Variants of a minibinder against a Streptomyces STAS domain-containing protein

A loop phenylalanine, lying among acidic residues and beside helices that bear leucine and isoleucine, distinguished the site examined on the target, a STAS domain-containing protein from Streptomyces. All structures and effects on binding were computed rather than measured.

Target sequence: MTVPPFDSHAVTYLGAARVTLVGELDLDTAPCVWKSVAACLAEQPKSLRLDLTDVCFCDCAGVNALLGARRSVLRAGVELVVEGIGPQLARLLDLIGASDILLEGHVAVATVPARLG

Starting binder sequence: SEFEKLVEKILKKSYKIARKEGFSKENINKVKKLFREHLPEFRNLNFKSPRRYFKAILSFMRFQLKKLQ

A model of the two together, with the target as the first chain:
């Protein structure tokens, strides 16, 4: 099998960056997240959207990778929007104790309707 | 049951990991008891792989243990 289960790709257009994550967020995939975010930040965007729509699983290392990415984006003075946390991923994050950590600060969950943690 | 046997294997492995990370036996046992109160919720995650269960349960253990210090 030569196709990895995780994918992270970035697009920047007119100062708006988007990083799309696919698959599982964990210790093995964290470097891919950091590389994509760093590449976007090097372009000095006004905002960065982190799209989790196709993320099917996240463990504590994955959470830490997202927090590290958030810290980097905020340090660069870039507006961060986290989107695409569906009911299944939200349930997992809540169960493992991570949902409040990810929602702290200026992070917005624009595509997760009525999620209460 | 098959799920319960998997969980016991995971808890044994997670205990060893948490001890290596410096958490006390007392706190690990408290968090294992708390985990068991959430067992139906973990089962309802309906993961197809033991690996995802292991990662989720270990993550729960780590986050709860950090709260206890």
């Amino acid at each position: 099998m030569t196709v990895p289960p995780f994918d992270s790709h970035a697009v920047t257009y007119l100062g708006a960056a988007r990083v799309t994550l696919v698959g599982e967020l964990d210790l093995d995939t964290a470097p891919c997240v950091w590389k994509s975010v760093a590449a976007c930040l090097a372009e000095q965007p006004k905002s960065l959207r982190l799209d989790l729509t196709d993320v099917c699983f996240c463990d504590c290392a994955g959470v830490n990778a997202l927090l590290g990415a958030r810290r980097s984006v905020l340090r660069a003075g870039v507006e961060l929007v986290v989107e695409g946390i569906g009911p299944q991923l939200a349930r997992l994050l809540d169960l493992i104790g991570a949902s409040d950590i990810l929602l702290e600060g200026h992070v917005a969950v624009a595509t997760v309707p009525a999620r209460l943690g | 049951s098959e799920f319960e046997k998997l969980v016991e294997k995971i808890l044994k492995k997670s205990y060893k990991i948490a001890r290596k990370e410096g958490f006390s036996k007392e706190n690990i046992n408290k968090v294992k008891k708390l985990f068991r109160e959430h067992l139906p919720e973990f089962r309802n995650l309906n993961f197809k792989s033991p690996r995802r269960y292991f990662k989720a349960i270990l993550s729960f253990m780590r986050f709860q243990l950090k709260k206890l210090q």

The 69-residue minibinder faced the target with helix 2, helix 3 and the loop between them. Each variant was built on the best design so far, and mutations were carried forward only where stated.

S59N changed binder Ser59 in helix 3, which hydrogen-bonded to the backbone of target Cys60 and lay against Cys60 and Ile96. With S59N, predicted binding weakened sharply. The binder could not be placed reliably, perhaps because asparagine was too large to sit so near the target backbone.

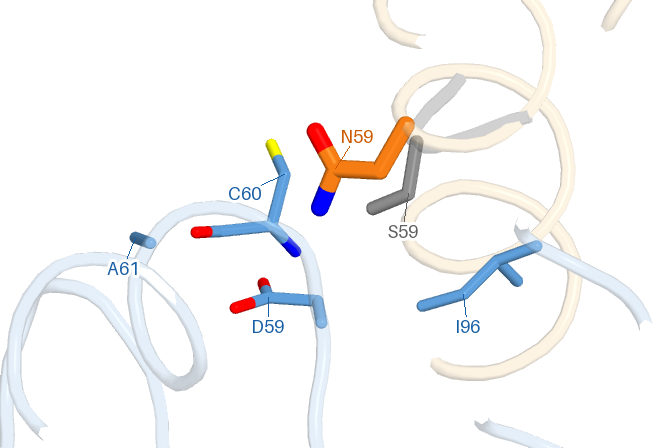
S59N laid onto the earlier pose, with the old side chain gray, the new one orange and target Asp59, Cys60, Ala61 and Ile96 blue. Each close-up shows one of several predicted models, with close polar atoms joined by dashes; the description keeps to bonds found in a majority of the models.

F42N replaced binder Phe42 in helix 2, which rested on target Leu95. If this mutation were made, binding would be expected to suffer severely. No dependable pose emerged, plausibly because a small amide could not cover the leucine as the ring had.

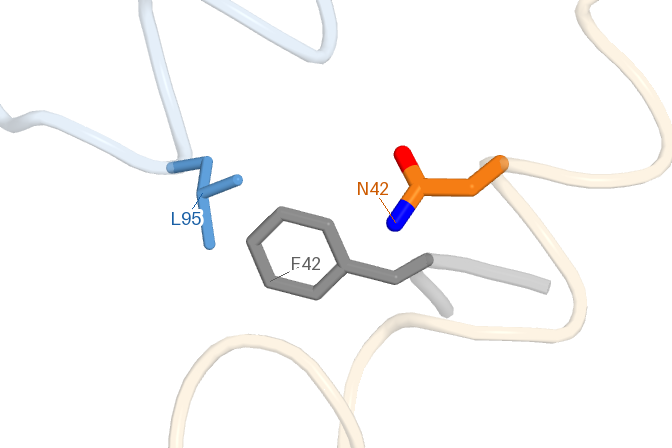
F42N with target Leu95.

K55M altered binder Lys55 in helix 3, which formed a salt bridge with target Asp26 and touched Phe57 and Asp59. It appeared to impair modelled binding greatly. Methionine kept the packing, and binder Ser59 reached target Asp59, but the salt bridge vanished, suggesting that the charge mattered.

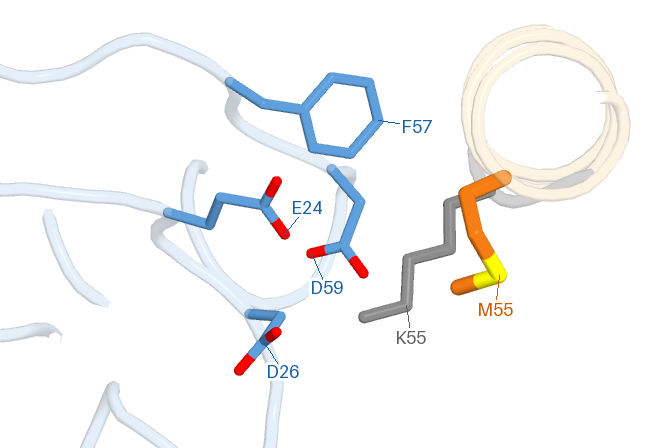
K55M with target Glu24, Asp26, Phe57 and Asp59.

F42K put lysine in place of the binder ring that met target Leu95. The model indicated a much weaker interface. Lysine still touched Leu95, but despite gains along helix 3, binder Glu41 and Leu45 lost that residue and binder Phe47 lost target Leu92. A charge probably suited this nonpolar patch poorly.

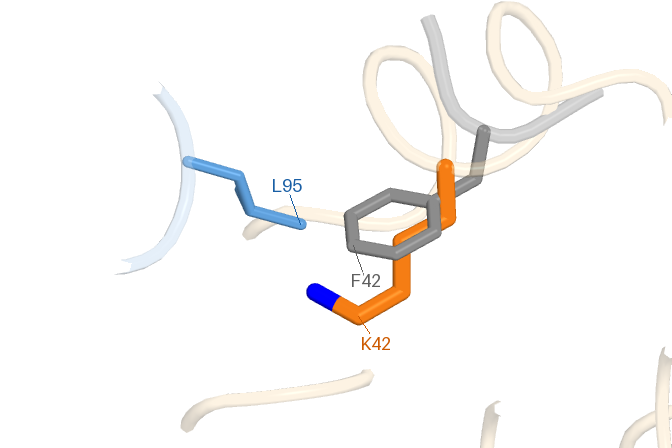
F42K with target Leu95.

F47L changed binder loop residue Phe47, which contacted target Phe57 and Leu92. Relative to the best design so far, it was predicted to favor complex formation and was carried forward. Leucine kept only Phe57, while binder Leu45 gained target Arg91, so the smaller residue may have let its neighbors settle.

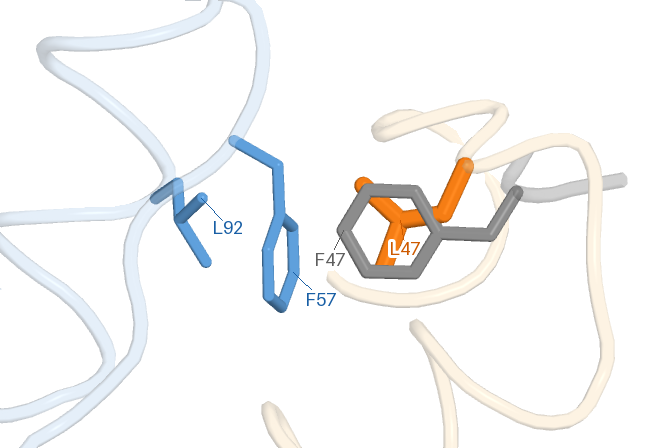
F47L with target Phe57 and Leu92.

K32I replaced binder Lys32 in helix 2, which had no persistent target contact. With K32I, computed binding weakened. Isoleucine also found no lasting partner, and binder His38 lost target Leu95, hinting at an indirect effect on the helix.

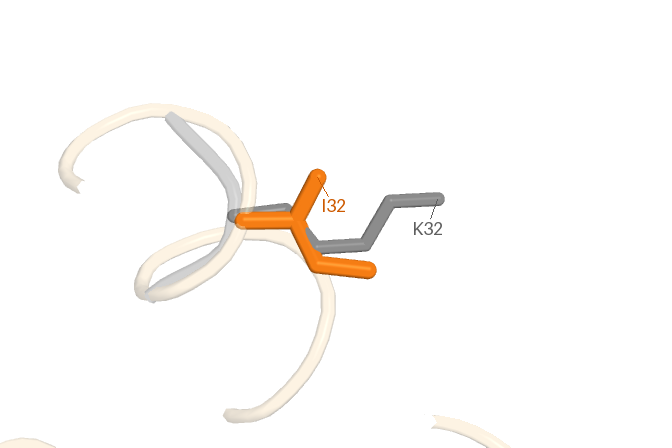
K32I, with no target residue close enough to draw.

E41Q and R52E were made together. Binder Glu41 in helix 2 touched target Leu95, while binder Arg52 in helix 3 formed a salt bridge with target Glu24 and lay against Phe57. If both were made, binding would be expected to stay about the same. Both new residues kept the packing, although Glu52 sat near the like charge of target Glu24. A new salt bridge from binder Lys55 to Glu24 may have compensated.

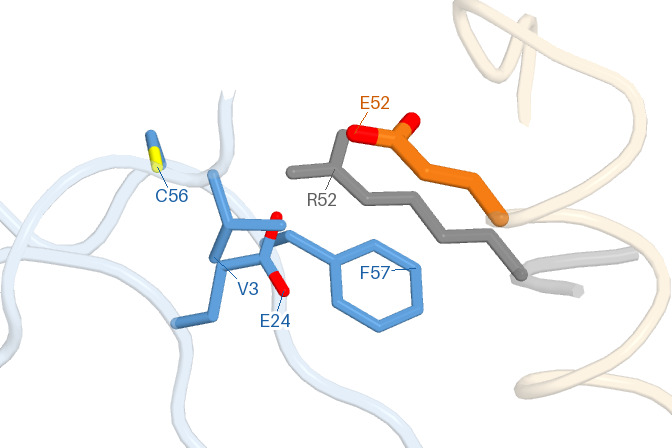
R52E with target Val3, Glu24, Cys56 and Phe57.

R51H changed binder Arg51 in helix 3, another salt-bridge partner of target Glu24. It appeared to impair predicted binding severely. Histidine made no lasting contact, probably because it lacked arginine's reach and dependable charge.

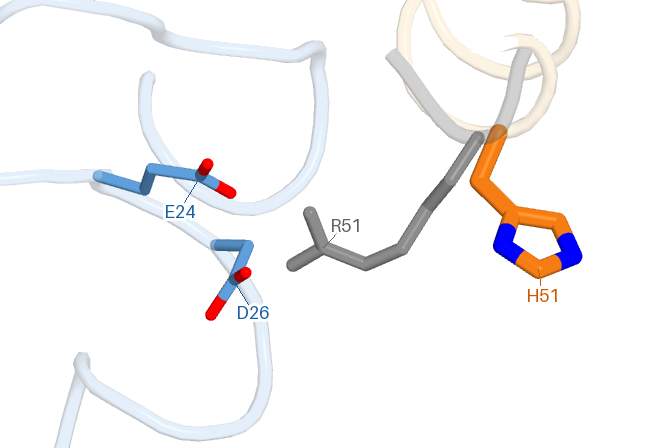
R51H with target Glu24 and Asp26.

K48R altered binder loop residue Lys48, which only grazed target Met1. The model indicated a weaker interface. Arginine kept the charge but had no steady partner, and the contacts did not explain the decline.

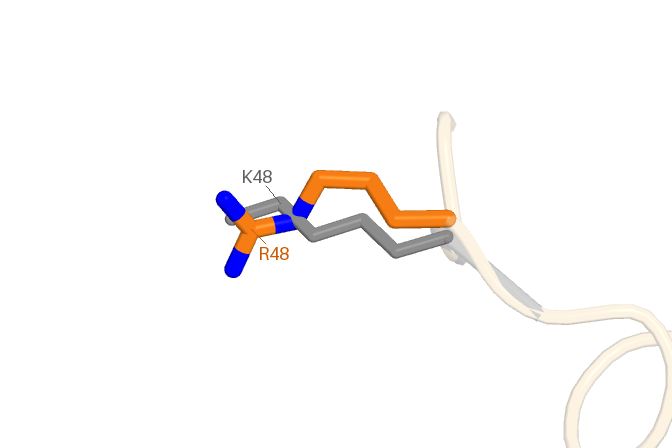
K48R, with no target residue close enough to draw.

S59A removed the hydroxyl from binder Ser59, the hydrogen-bond partner of the target Cys60 backbone. Relative to the best design so far, it was predicted to disfavor complex formation strongly. Alanine still touched target Cys60 and Ile96, and binder Lys55 gained a salt bridge with target Asp59, leaving the missing hydrogen bond as the likely cause.

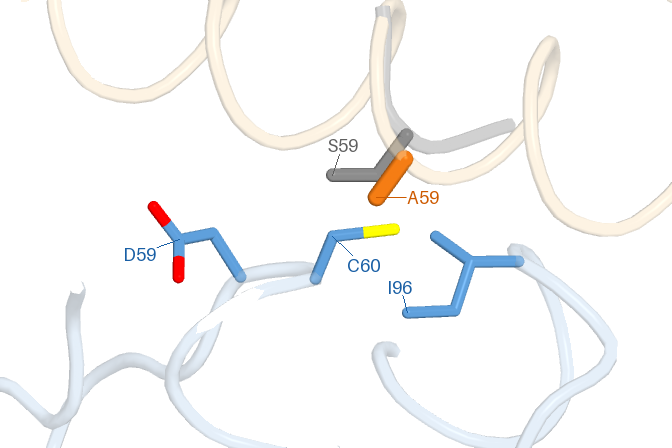
S59A with target Asp59, Cys60 and Ile96.

F42M and S59H jointly replaced binder Phe42, which met target Leu95, and binder Ser59, which met target Cys60 and Ile96. With this pair, predicted binding fell steeply. No reliable complex was obtained. Losing the serine hydrogen bond could account for this, but the two effects could not be separated.

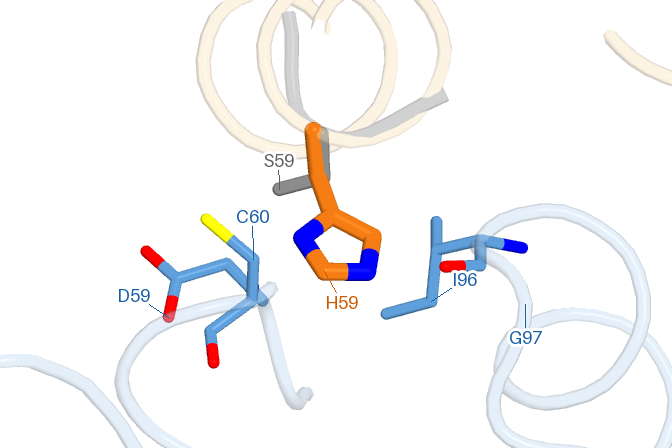
S59H laid onto the earlier pose, with target Asp59, Cys60, Ile96 and Gly97.

H38K and A56V changed binder His38 in helix 2, which leaned on target Leu95, and binder Ala56 in helix 3, which brushed target Phe57, Leu92 and Ile96. If both were made, binding would be expected to improve, and both were carried forward. Lys38 hydrogen-bonded to the backbone of target Leu95, and Val56 fitted against target Phe57 and Asp59. Binder Lys55 also gained a salt bridge with target Glu24, and binder Leu47 reached target Gln88. The added polar contacts, the fuller packing or both may have helped.

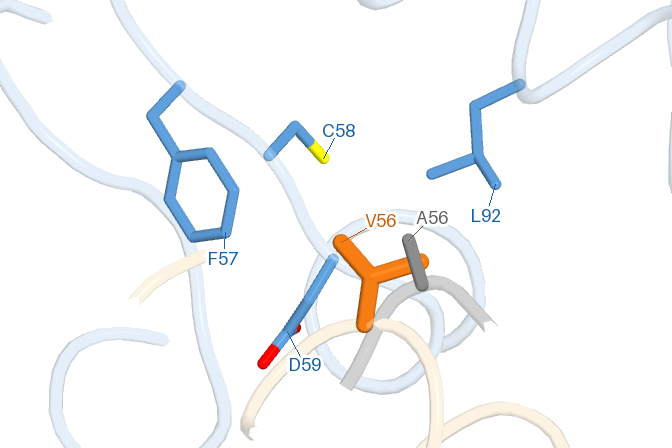
A56V with target Phe57, Cys58, Asp59 and Leu92.

R52I replaced binder Arg52, which paired with target Glu24 and touched Phe57. It appeared to impair computed binding greatly. Isoleucine kept Phe57 without the salt bridge, the pose shifted, and binder Leu47 lost target Phe57 and Gln88. Since glutamate had been tolerated here alongside E41Q, the nonpolar, branched side chain may have mattered more than the lost positive charge.

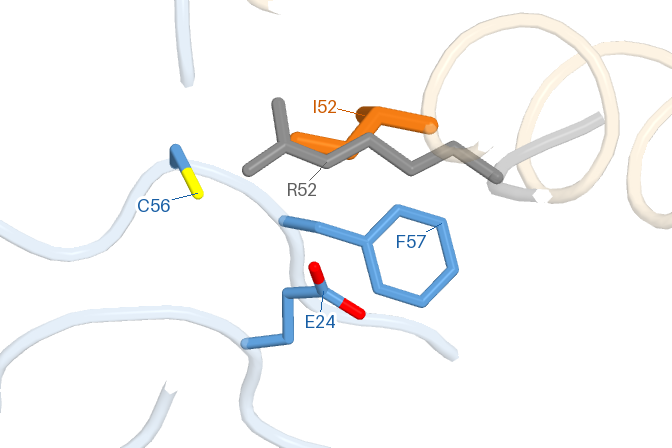
R52I with target Glu24, Cys56 and Phe57.

F42D substituted aspartate for binder Phe42, the ring against target Leu95. The model indicated a far weaker interface. Aspartate made no stable contact, binder Glu41 lost target Leu95, and binder Leu45 lost target Leu92. As with asparagine and lysine, a polar group seemed unable to replace the ring's hydrophobic surface.

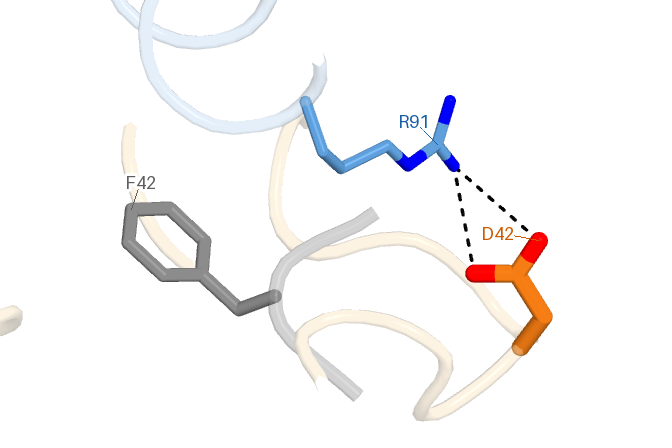
F42D with target Arg91, the old binder laid onto the new pose.

I10V shortened binder Ile10 in helix 1, which had no sustained contact with the target. Relative to the best design so far, it was predicted to leave complex formation essentially unaffected. Binder Phe63 settled against target Cys60 and Asn64, but valine itself remained outside the interface, where losing one methyl group probably mattered little.

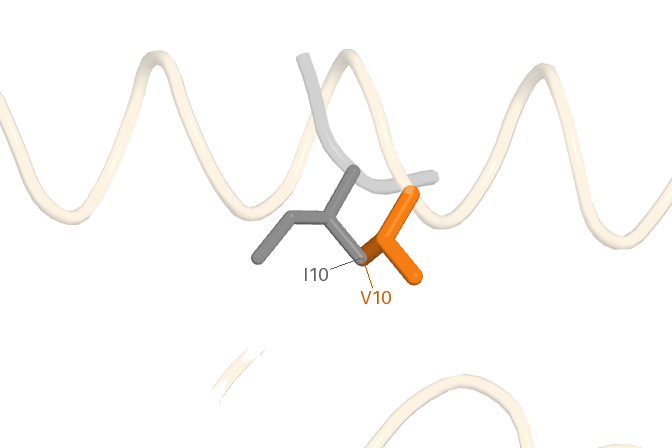
I10V, with no target residue close enough to draw.

L45Q and R52L changed binder Leu45 in helix 2, which contacted target Arg91, Leu92 and Leu95, and binder Arg52, the partner of target Glu24 and Phe57. With these mutations, predicted binding weakened greatly. Gln45 kept Leu92 and hydrogen-bonded to the target Gln88 backbone, while Leu52 touched target Glu24, Cys56 and Phe57. The pose shifted and binder Leu47 lost its contacts, echoing R52I, though either mutation could have been responsible.

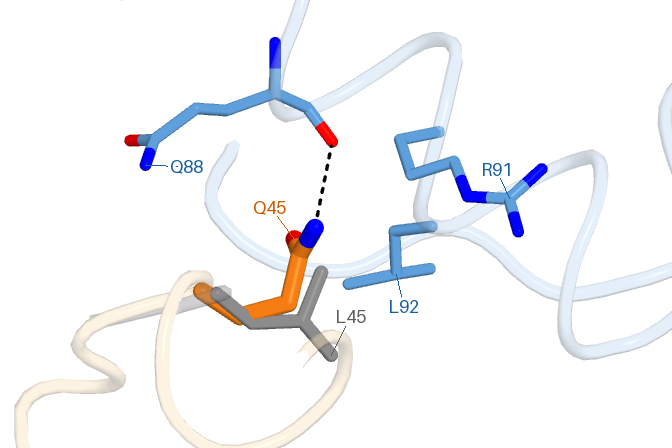
L45Q with target Gln88, Arg91 and Leu92, the old binder laid onto the new pose.

E41D and R51W replaced binder Glu41, which lay against target Leu95, and binder Arg51, which formed a salt bridge with target Glu24. If both were made, binding would be expected to decline. Asp41 still touched Leu95, whereas Trp51 had no regular partner. The lost salt bridge was a plausible cause, as with R51H, but neither mutation was examined alone.

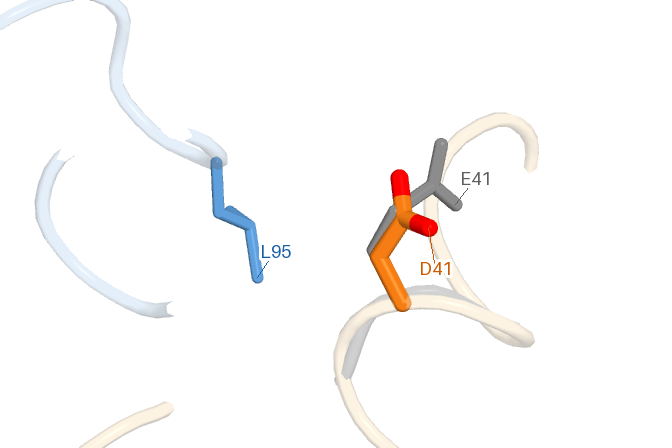
E41D with target Leu95.

N46Y altered binder loop residue Asn46, which only skimmed target Arg91. It appeared to impair modelled binding severely. Tyrosine did not engage the target, and despite new contacts along helix 3, binder Leu45 lost target Leu92 and binder Leu47 lost target Phe57 and Gln88. Asparagine may have supported a loop shape that positioned both neighbors.

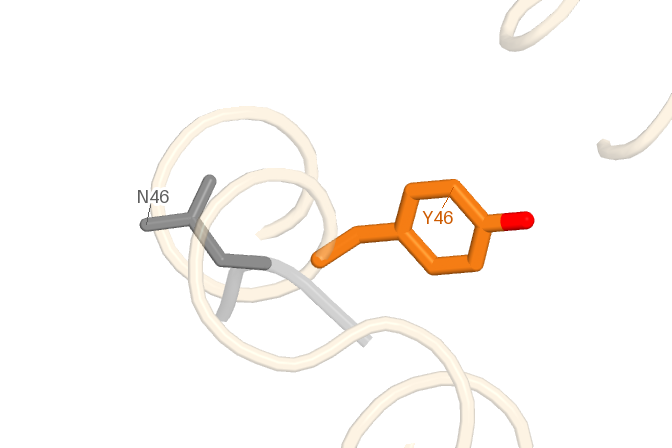
N46Y, the old binder laid onto the new pose, with no target residue close enough to draw.

F63M changed binder Phe63 in helix 3, which made only glancing contact with target Cys60, Asn64 and Ile96. The model indicated a stronger interface, and the mutation was kept. Methionine rested against Cys60 and Ile96, perhaps because its flexible chain followed that surface better than a rigid ring.

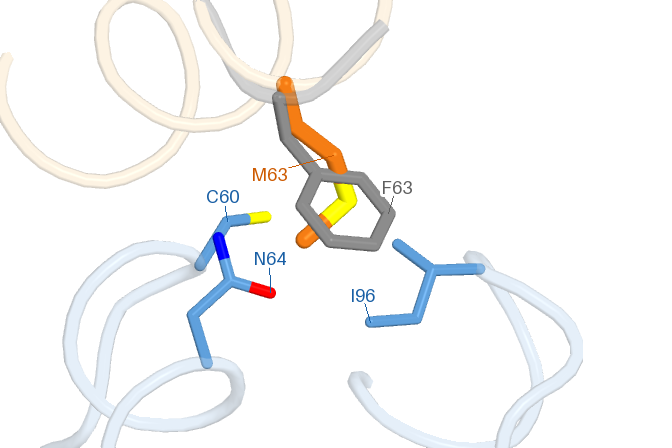
F63M with target Cys60, Asn64 and Ile96.

The best design overall combined H38K, F47L, A56V and F63M. Its interface was modelled with confidence, and its predicted binding was far better than that of the starting design.

Final binder sequence: SEFEKLVEKILKKSYKIARKEGFSKENINKVKKLFREKLPEFRNLNLKSPRRYFKVILSFMRMQLKKLQ

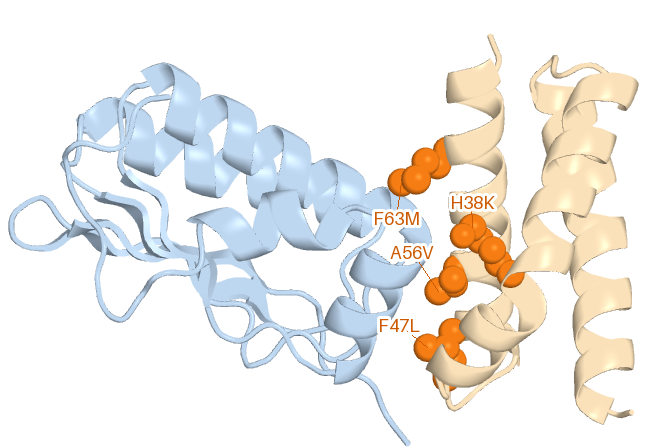
The final complex, with the target pale blue, the binder pale orange and the side chains that differ from the start as orange spheres.

The predictions favored a binder that met the acidic part of the site with long, positively charged side chains. Binder Arg51, Arg52 and Lys55 paired with target Glu24, and Lys55 also with target Asp26. They likewise favored serine at binder position 59, small and able to hydrogen-bond to the target Cys60 backbone. The nonpolar surface was best served by binder Phe42 and Leu45 over target Leu95, with Leu45 also reaching target Leu92, and by leucine at position 47 and methionine at 63 in place of phenylalanines. Binder Lys38 and Val56 were favored as a pair, meeting the target Leu95 backbone and target Phe57, respectively.

The predictions argued against polar or charged residues at binder position 42, against replacing Ser59, and against removing the charge at 51 or 55. Variants with branched hydrophobic residues at 52 fared poorly, although glutamate there was tolerated together with E41Q. Positions with little direct contact also called for care, since the mutations at binder Lys32, Asn46 and Lys48 all lowered predicted binding.